Antibody Fv designs against a Moraxella cuniculi phage tail assembly chaperone

The target is the phage tail assembly chaperone protein (E, or 41 or 14) from Moraxella cuniculi DSM 21768, possibly a single domain of it. The binder is an antibody Fv of 224 residues. None of these designs has been made or assayed, so every structure and outcome is computed rather than measured.

Target sequence: MSKFTRDTLLKAIAKPAKPKQVTVGDQSFYIRKISVKEQSELAKLNDGKDADVFQGVANLALVGLSDEDGNQLLTTDDLDAVLQMPVEMLFGLADQINHFNGFNKTVETAEKN

Starting heavy and light chains: VH: EVQLLESGGDLIQPGGSLRLSCAASGVTFSLFSMSWVRQAPGKGLEWVSIIRKSGSTYYADSVKGRFTISRDNSKNTLYLQMHSLRAEDTAVYYCARNDYFGSMDVWGKGTTVTVSS VL: DIVMTQSPSFLSASVGDRVTITCRASQGILKLLAWYQQKPGKAPKLLIQAASSLQSGVPSRFSGSGSGTEFTLTISSLQPEDFATYYCQQSYKYPFTFGQGTKVEIK

Co-folded model of the target and the binder:
């Protein structure tokens, strides 16, 4: 088994994960894996709002939309644009991102072993 | 794999106090909002309280002022401190993890609180 | 508080039947609705989040639809393991609230 040097390991882990192409309604999007650091930052973003779970849905789309190479497509400056999306599209995107990242996995699904 | 385990349920007299605990394992506890949900014998589900990742807390009206939710992220533990217990607080108490949609995607086995003379 | 009303409260059905359970919210909740299955003596199990998103490991015979105030859970071909109580739950506003439940029994 070959071993990584420090540099080849850091280069390998810095490479964006392969994005997934999804369709929501009649629109096509790329979605990405959210890193451990980004997941922590997303949690902080969502903490800034009382009682509005809808904001959390928008923030998931903001972080999880990708270009075709797996790079994050949007930033926090784009939040207003994301909030103007049709409800079905926003929830559809957030759902796809949630599934792609495995955030919907539960202990009871262990039967799939 | 995320697992939740409640403890601290007991038989107690009206007016008494009780502290429930919920131990979490698997995923990073501090990244998730956590809820308590209860179910009285033969009845449906009633959401009791949530503590958000920020520490913000919200309660059902039926428990507001009597129950306090808290968390200790260093111990991966959720708490429900209950005071001034009433017969109608008798229930199985579940802890649950909230996902980004506010659904409860991981549940504990529950711990039973009985308030009776 | 947002009141969640399920219908029917009880449902008697045979294996293979198509089953539909409805949930009505007292105000608009967008798609912030979850469906749970609970068997006697067990904790609830999340089936569907965001009105229509099936949880991993949940059979494809389960589906959800709706937005705003009207939502449905459908079981396309009822199986023996599907006899349980089903709850809807909104997460649009605190306090989060559940419907009163729908018990699905064997005919």
């Amino acid at each position: 088994m070959s071993k990584f040097t420090r540099d080849t390991l850091l280069k390998a882990i810095a490479k964006p994960a392969k994005p997934k192409q999804v369709t929501v309604g009649d629109q096509s999007f790329y979605i990405r894996k959210i890193s451990v650091k980004e997941q922590s930052e997303l949690a902080k973003l969502n903490d800034g709002k009382d009682a509005d779970v809808f904001q959390g849905v928008a923030n998931l789309a903001l972080v999880g939309l990708s270009d075709e190479d797996g790079n994050q497509l949007l930033t926090t400056d784009d939040l207003d644009a994301v909030l103007q999306m049709p409800v079905e599209m926003l929830f559809g995107l957030a759902d796809q991102i949630n599934h792609f990242n495995g955030f919907n996995k539960t202990v009871e699904t262990a039967e799939k072993n | 794999e995320v697992q939740l385990l409640e403890s601290g349920g007991d038989l107690i007299q009206p007016g008494g106090s009780l502290r429930l605990s919920c131990a979490a394992s698997g995923v990073t506890f501090s990244l998730f909002s956590m809820s308590w949900v209860r179910q009285a014998p033969g009845k449906g589900l009633e959401w009791v309280s949530i503590i958000r990742k920020s520490g913000s807390t919200y309660y059902a009206d039926s428990v507001k002022g009597r129950f306090t939710i808290s968390r200790d992220n260093s111990k991966n533990t959720l708490y429900l401190q209950m005071h001034s217990l009433r017969a109608e607080d008798t229930a199985v108490y579940y802890c649950a993890r909230n996902d980004y949609f506010g659904s409860m995607d991981v549940w504990g086995k529950g711990t039973t609180v009985t308030v009776s003379s | 508080d947002i009141v969640m009303t399920q219908s029917p409260s009880f449902l008697s059905a045979s294996v293979g039947d198509r089953v539909t359970i409805t949930c009505r919210a007292s105000q608009g909740i967008l798609k912030l609705l979850a469906w749970y299955q609970q068997k006697p003596g067990k904790a609830p199990k999340l089936l569907i989040q965001a009105a229509s998103s099936l949880q991993s490991g949940v059979p494809s015979r389960f589906s959800g639809s709706g937005s705003g105030t009207e939502f449905t859970l459908t079981i396309s071909s009822l199986q023996p393991e599907d006899f349980a109580t089903y709850y809807c739950q909104q997460s649009y506003k605190y306090p989060f609230t559940f419907g009163q439940g729908t018990k699905v029994e064997i005919k």

The site is largely helical. The target's L42, V53, F54, V57, L60, V87, F91 and A94, with F103 from a loop, form a hydrophobic surface. Around it lie the acidic D47, D50, D52, E88 and D95 and the polar Q39, N46, N98 and H99. Numbering is sequential along each chain rather than by an antibody scheme, and binder residues are marked heavy-chain or light-chain. Each design is compared with the parent sequence, meaning the best one up to that point.

Design 1. With light-chain L32F, predicted affinity falls relative to the parent sequence. The leucine, in CDR-L1, rests against the target's V53, F54 and F91, whereas the phenylalanine variant cannot be placed on the target with confidence. Phenylalanine is also hydrophobic, so the likely difficulty is fitting a larger, rigid ring beside the target's own aromatics. The leucine stays.

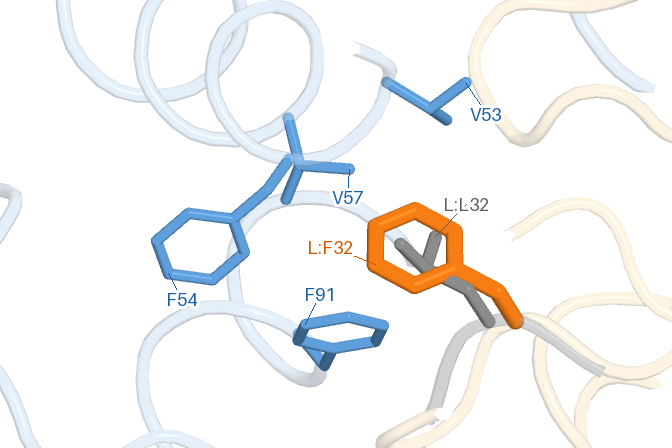
Light-chain L32F beside target V53, F54, V57 and F91, with the old side chain in gray, the new one in orange and the target's residues in blue. The close-ups each come from a single predicted structure, whose polar contacts are dashed; the description keeps to bonds found in a majority of the models.

Design 2. Here heavy-chain Y58K is examined, and predicted binding is greatly enhanced. The CDR-H2 tyrosine only grazes the target's D50 and A51, and the lysine forms no lasting contact. Heavy-chain R52 also loses its hydrogen bond to the backbone of target N46, so the contacts do not explain the gain. One possibility is that a positive charge suits the neighborhood of the target's D47, D50 and D52 even without a fixed salt bridge. This design becomes the parent sequence.

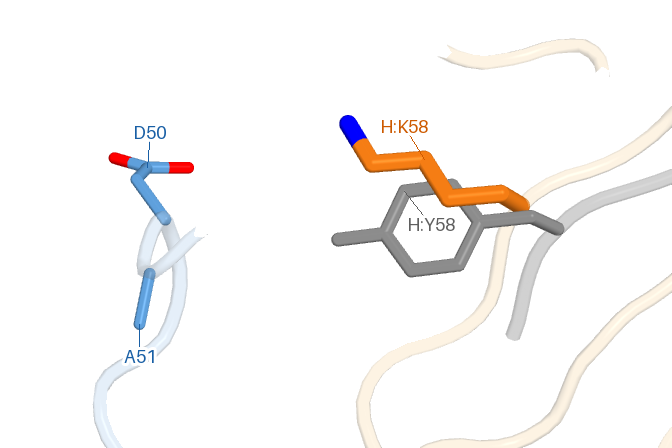
Heavy-chain Y58K with target D50 and A51.

Design 3. Heavy-chain F101V amounts to a large predicted setback. From CDR-H3, the phenylalanine lies against the target's V57, F91, A94 and N98, and with valine no reliable model of the complex emerges. Valine keeps the nonpolar character but is short and branches close to the backbone, so it probably cannot fill the space the ring occupies. The change is dropped.

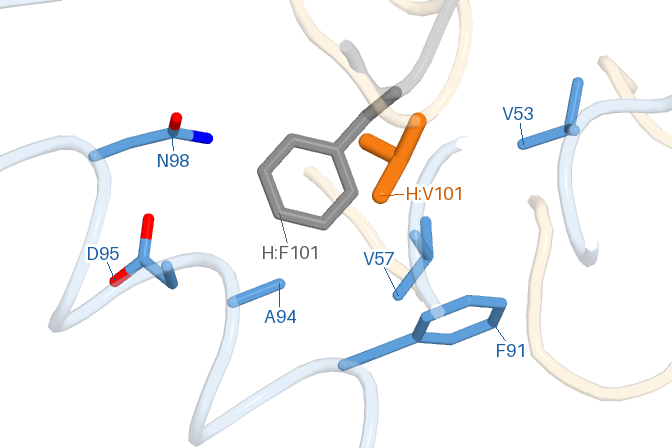
Heavy-chain F101V among target V53, V57, F91, A94, D95 and N98.

Design 4. Light-chain L32W/S53R is predicted to make the binder far less sticky toward the target. In the parent sequence, the leucine meets the target's V53, F54 and F91, and the CDR-L2 serine hydrogen-bonds to its D95. The variant has no dependable binding pose. Tryptophan plausibly worsens the crowding inferred in design 1. Arginine could in principle pair with the aspartate, but its effect cannot be separated from the tryptophan's. Neither change is kept.

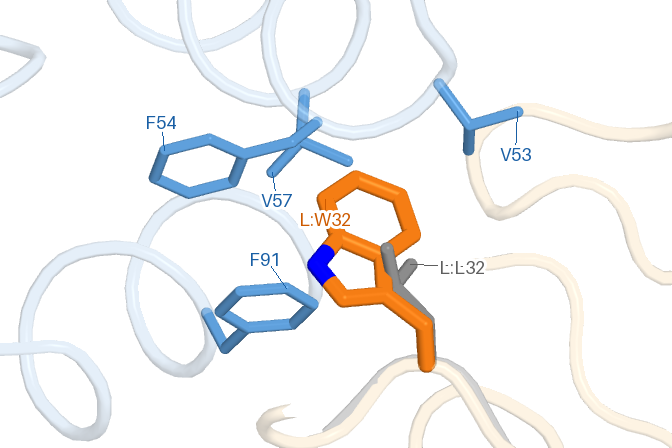
Light-chain L32W, with the variant laid onto the earlier design's pose, beside target V53, F54, V57 and F91.

Design 5. Were the binder to take on light-chain S53E, the predicted result would be a loss of binding. The serine's hydrogen bond to target D95 gives way to a glutamate pressed against that same aspartate, and repulsion between the carboxylates is the likely cost. Heavy-chain L31 also loses touch with target Q39, as does heavy-chain F101 with target N98. The serine is retained.

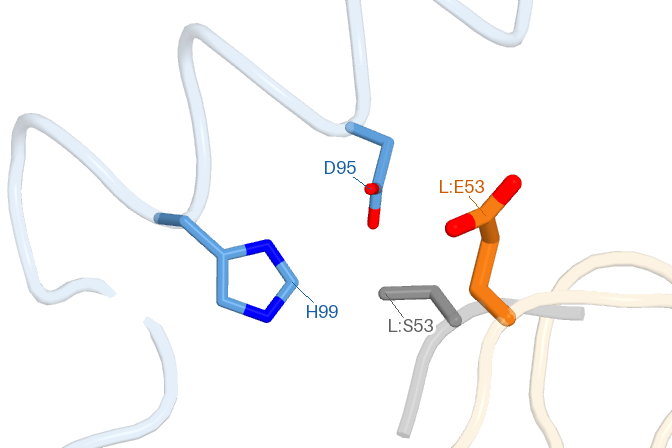
Light-chain S53E with target D95 and H99.

Design 6. Heavy-chain F101N with light-chain Y94S is likely to be highly detrimental to binding. The pair removes the ring that contacts the target's V57, F91, A94 and N98, along with a CDR-L3 tyrosine that only brushes its V53, and the resulting complex cannot be modelled with confidence. Given design 3, a small polar asparagine on this hydrophobic surface is the stronger suspect, although the serine may contribute. The parent sequence is unchanged.

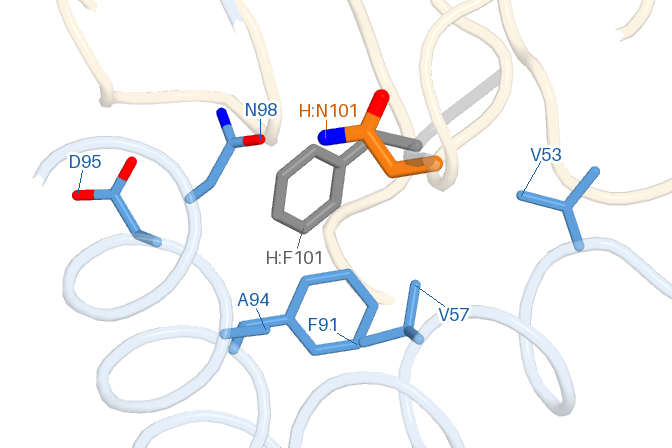
Heavy-chain F101N, with the variant laid onto the earlier design's pose, among target V53, V57, F91, A94, D95 and N98.

Design 7. With light-chain S56H, predicted affinity roughly matches that of the parent sequence. The CDR-L2 serine has no stable partner on the target, and the histidine just reaches its T109. A backbone-to-backbone hydrogen bond also appears between heavy-chain V2 and target T106. These contacts lie at the edge of the site and seem to add little, and the change is not carried forward.

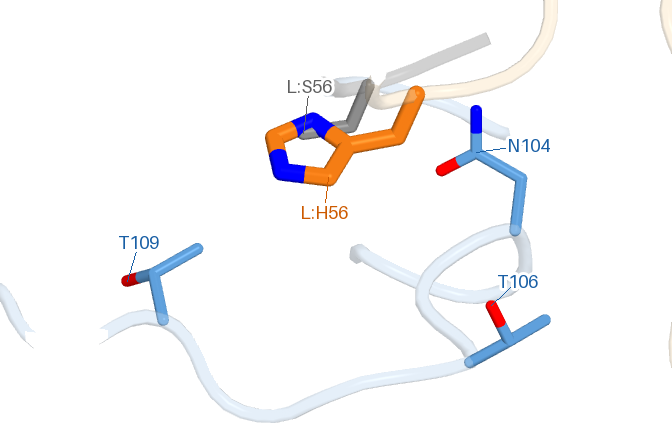
Light-chain S56H near target N104, T106 and T109.

Design 8. Here heavy-chain D99S/D105S is examined, and predicted binding is essentially unaffected. Both positions are in CDR-H3. The first makes no persistent contact as either aspartate or serine, and the second gives up a faint contact with the target's F103, N104 and K105. Removing negative charge is evidently not a general recipe, even against a site with so many acidic residues. Both aspartates stay.

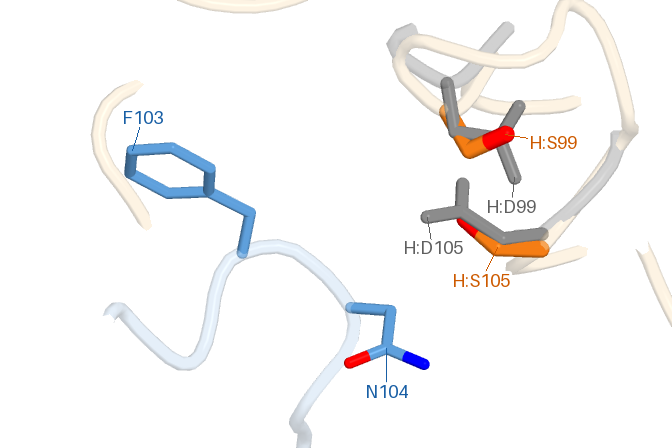
Heavy-chain D99S/D105S near target F103 and N104.

Design 9. Heavy-chain R97P comes out as a neutral change in the predictions. The arginine, at the base of CDR-H3, hydrogen-bonds to the backbone of target F103, while proline has no donor and makes no regular contact. The contact between heavy-chain L31 and target Q39 disappears too. Neither interaction seems essential, but with nothing gained the arginine remains.

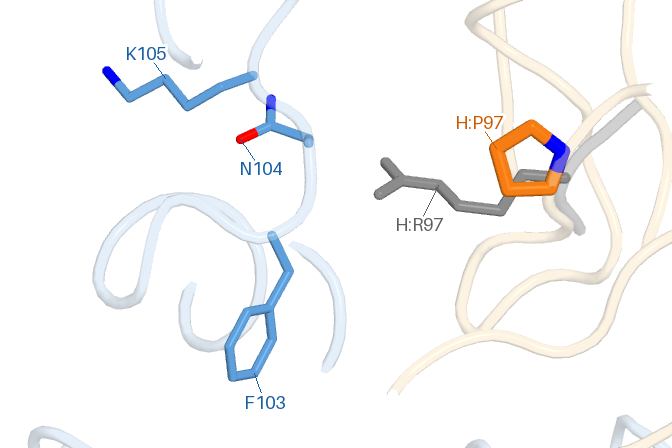
Heavy-chain R97P near target F103, N104 and K105.

Design 10. Heavy-chain Y100L renders the binder less sticky toward the target in the model. The CDR-H3 tyrosine covers the target's L42, L60 and F103. Leucine keeps L60 but otherwise shifts to V57, A94 and N98, while its neighbor, heavy-chain F101, loses A94 and N98. Heavy-chain L31 also leaves target Q39. New bonds to target D47, a salt bridge from heavy-chain R52 and a hydrogen bond from heavy-chain S56, do not make up the difference. The adjacent rings appear to divide the hydrophobic surface between them in a way leucine cannot reproduce, and the tyrosine is kept.

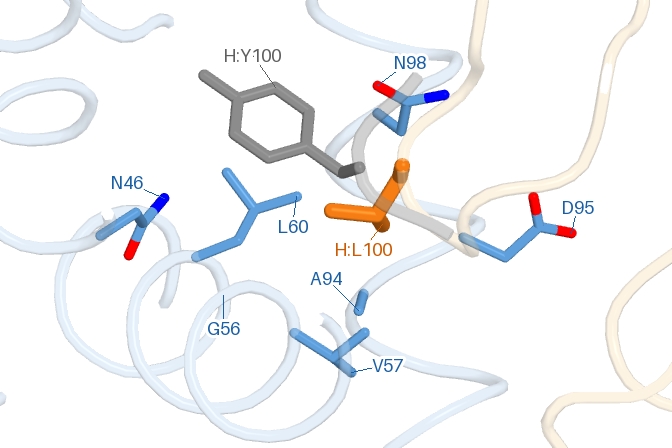
Heavy-chain Y100L among target N46, V57, L60, A94, D95 and N98.

Design 11. Were the binder to take on heavy-chain L31F, little change in binding would be expected. This CDR-H1 position trades contact with target Q39 for contact with target V36. Elsewhere, heavy-chain R52 gains salt bridges to the target's D47 and D52, and heavy-chain S56 hydrogen-bonds to D47. As in design 10, added polar contacts bring no overall gain, perhaps because exposed charges are already well satisfied by water. The change is set aside.

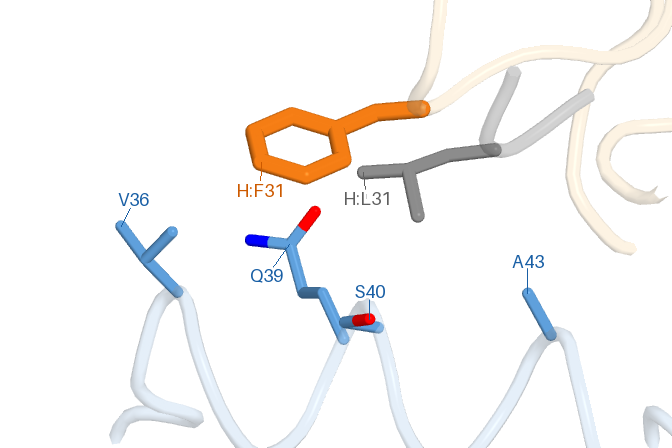
Heavy-chain L31F with target V36, Q39, S40 and A43.

Design 12. Light-chain L30Y is likely to be neutral for binding. Leucine and tyrosine both lie against the target's F54, V87 and F91. Light-chain Y92 gains contact with target F54 and light-chain K93 forms a salt bridge with target D52, while heavy-chain L31 loses target Q39. Unlike light-chain position 32 in the same loop, this position seems to have room for a ring, though it does not benefit from one. The leucine stays.

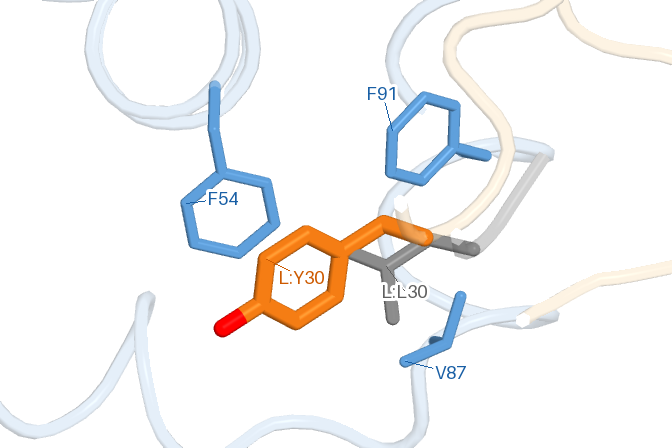
Light-chain L30Y against target F54, V87 and F91.

Design 13. With heavy-chain S56F, predicted affinity is about level with the parent sequence. The CDR-H2 serine has no consistent contact here, and the phenylalanine leans on target K49. Hydrogen bonds to the target's backbone appear from heavy-chain R52 to G48 and from light-chain Q55 to N104. A ring against a flexible loop lysine probably buries too little surface to matter, and the change is not adopted.

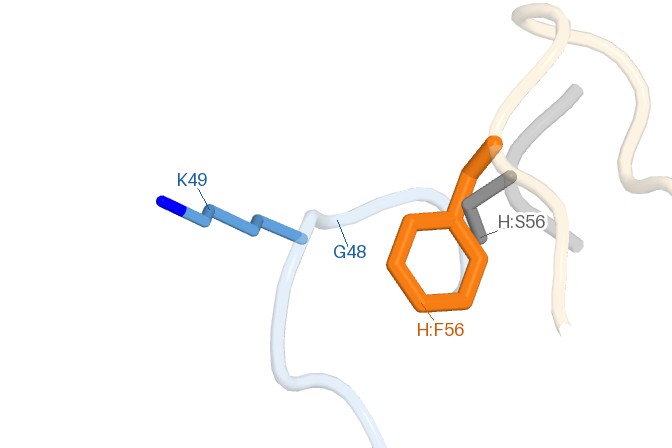
Heavy-chain S56F with target G48 and K49.

Design 14. Here heavy-chain R97K is examined together with light-chain L32I, and predicted binding is sharply diminished. In the parent sequence, the arginine bonds to the backbone of target F103 and the leucine sits against the target's V53, F54 and F91. The variant yields no trustworthy pose. Since even proline is tolerated in place of the arginine, isoleucine is the likelier cause, though it is not tried alone. It has leucine's size but branches nearer the backbone, which suggests that shape matters here as well as bulk. Both changes are discarded.

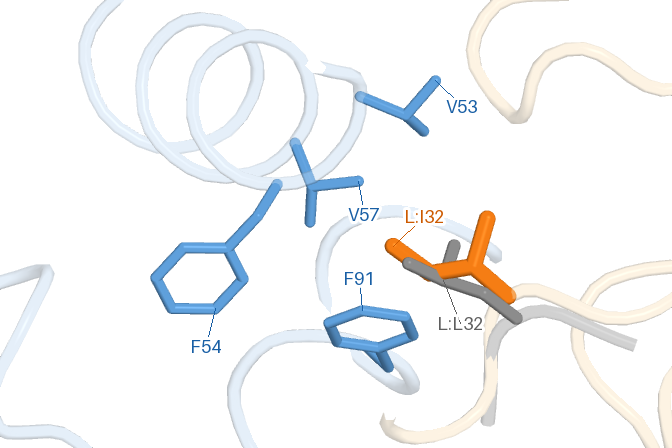
Light-chain L32I beside target V53, F54, V57 and F91.

Design 15. Heavy-chain K53M is a predicted improvement. The CDR-H2 lysine makes only glancing contact with the target's A43, N46 and D47, whereas methionine settles onto A43. Light-chain Q55 also gains a hydrogen bond to the backbone of target N104, but that bond appears in design 13 without benefit. The better explanation is probably that a flexible, nonpolar side chain can cover the alanine without the cost of drawing a charge out of water. This design becomes the parent sequence.

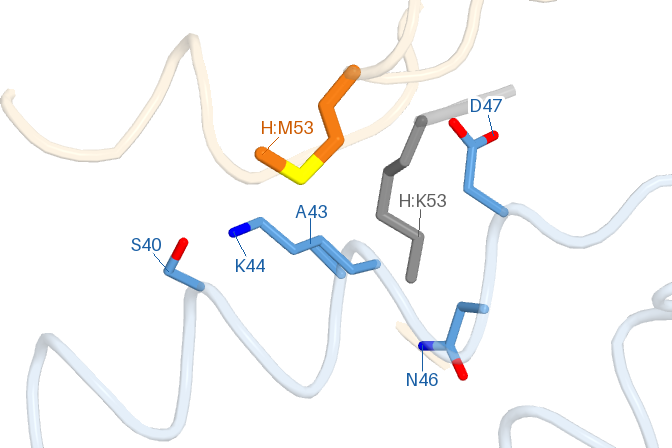
Heavy-chain K53M with target S40, A43, K44, N46 and D47.

Design 16. Heavy-chain L31N with light-chain K31A is predicted to leave the binder much less sticky toward the target. The heavy-chain leucine, now touching the target's Q39 and S40, becomes an asparagine with no firm contact. The light-chain lysine, in CDR-L1, runs along the target's V87, E88 and F91 and forms a salt bridge with E88, while alanine reaches only F91. Contact with Q39 is lost harmlessly in designs 9, 11 and 12, which points toward the lysine, but the two changes are not separated. Neither is kept.

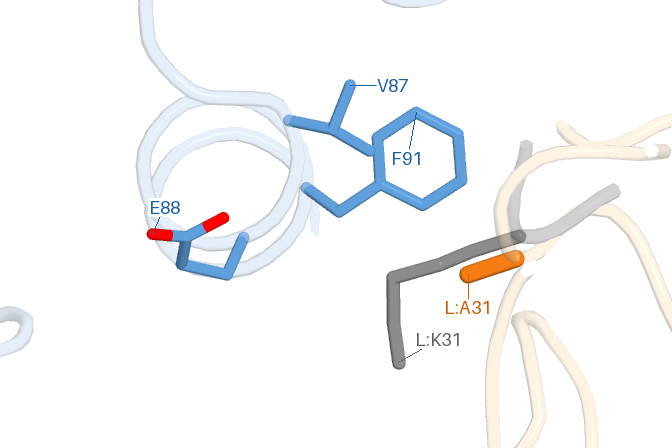
Light-chain K31A with target V87, E88 and F91.

Design 17. Were the binder to take on heavy-chain S54A, the computed result would be an improvement in binding. The CDR-H2 serine touches target D47 and hydrogen-bonds to it through both side chain and backbone. Alanine keeps only the packing, but the backbones of heavy-chain G55 and S56 now bond to D47. A distant salt bridge between light-chain K45 and target E108 is lost. Removing the hydroxyl may let the aspartate nestle more favorably into the backbone of the turn. The change joins the parent sequence.

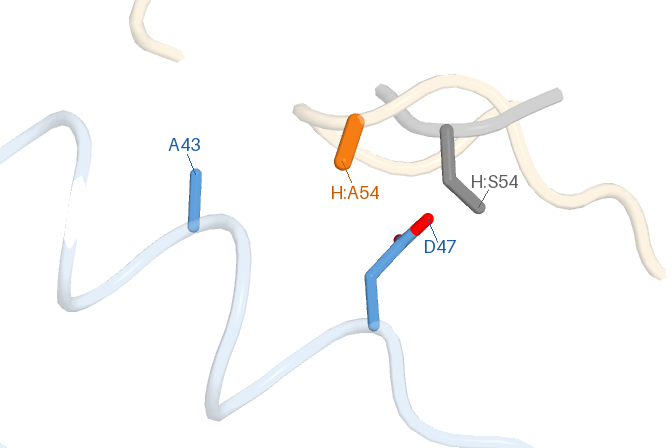
Heavy-chain S54A with target A43 and D47.

Design 18. Heavy-chain F32Y with light-chain Q49L is likely to be beneficial for binding. In CDR-H1, the phenylalanine packs against target F103, and the tyrosine instead hydrogen-bonds to that residue's backbone. The light-chain framework glutamine skims the target's D95, N98, H99 and N104, while leucine skims only N98. The gain could come from the new hydrogen bond, from removing a poorly paired amide at the interface, or from both. The two changes are carried forward together.

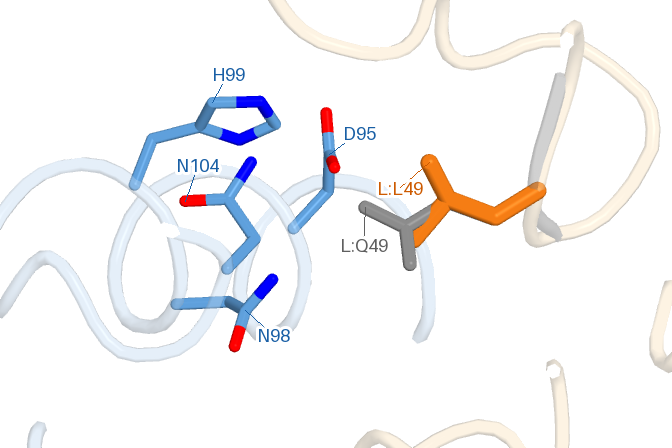
Light-chain Q49L near target D95, N98, H99 and N104.

The best design overall is design 18, which differs from the start by heavy-chain F32Y/K53M/S54A/Y58K and light-chain Q49L. It is predicted to bind far better than the starting Fv, and its interface is modelled with confidence.

Final heavy and light chains: VH: EVQLLESGGDLIQPGGSLRLSCAASGVTFSLYSMSWVRQAPGKGLEWVSIIRMAGSTKYADSVKGRFTISRDNSKNTLYLQMHSLRAEDTAVYYCARNDYFGSMDVWGKGTTVTVSS VL: DIVMTQSPSFLSASVGDRVTITCRASQGILKLLAWYQQKPGKAPKLLILAASSLQSGVPSRFSGSGSGTEFTLTISSLQPEDFATYYCQQSYKYPFTFGQGTKVEIK

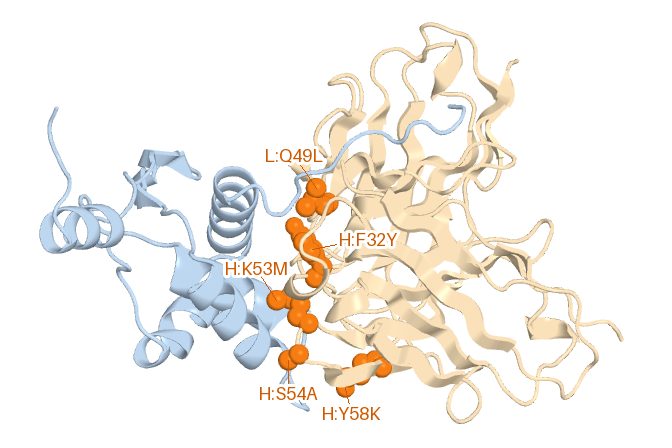
The whole final complex, with the target in pale blue, the binder in pale orange and the side chains that differ from the start as orange spheres.

The predictions favor preserving the hydrophobic center of the interface. That means aromatic rings at heavy-chain Y100, over the target's L42, L60 and F103, and at heavy-chain F101, over its V57, F91, A94 and N98. It also means leucine at light-chain 32, against the target's V53, F54 and F91. Beside these, the favored designs keep light-chain K31 paired with target E88 and a small hydrogen-bonding residue, light-chain S53, at target D95.

The clearest predicted gains come from CDR-H2: lysine at heavy-chain 58 near the target's acidic loop, methionine at heavy-chain 53 over target A43, and alanine at heavy-chain 54, with the neighboring backbone and heavy-chain R52 holding target D47. Heavy-chain Y32 and light-chain L49 are favored as a pair. The predictions argue against smaller side chains at heavy-chain 100 or 101, against a ring and probably isoleucine at light-chain 32, and against an acid facing target D95. They offer little reward for larger side chains at heavy-chain 31 and 56 or light-chain 30 and 56, even when new contacts appear.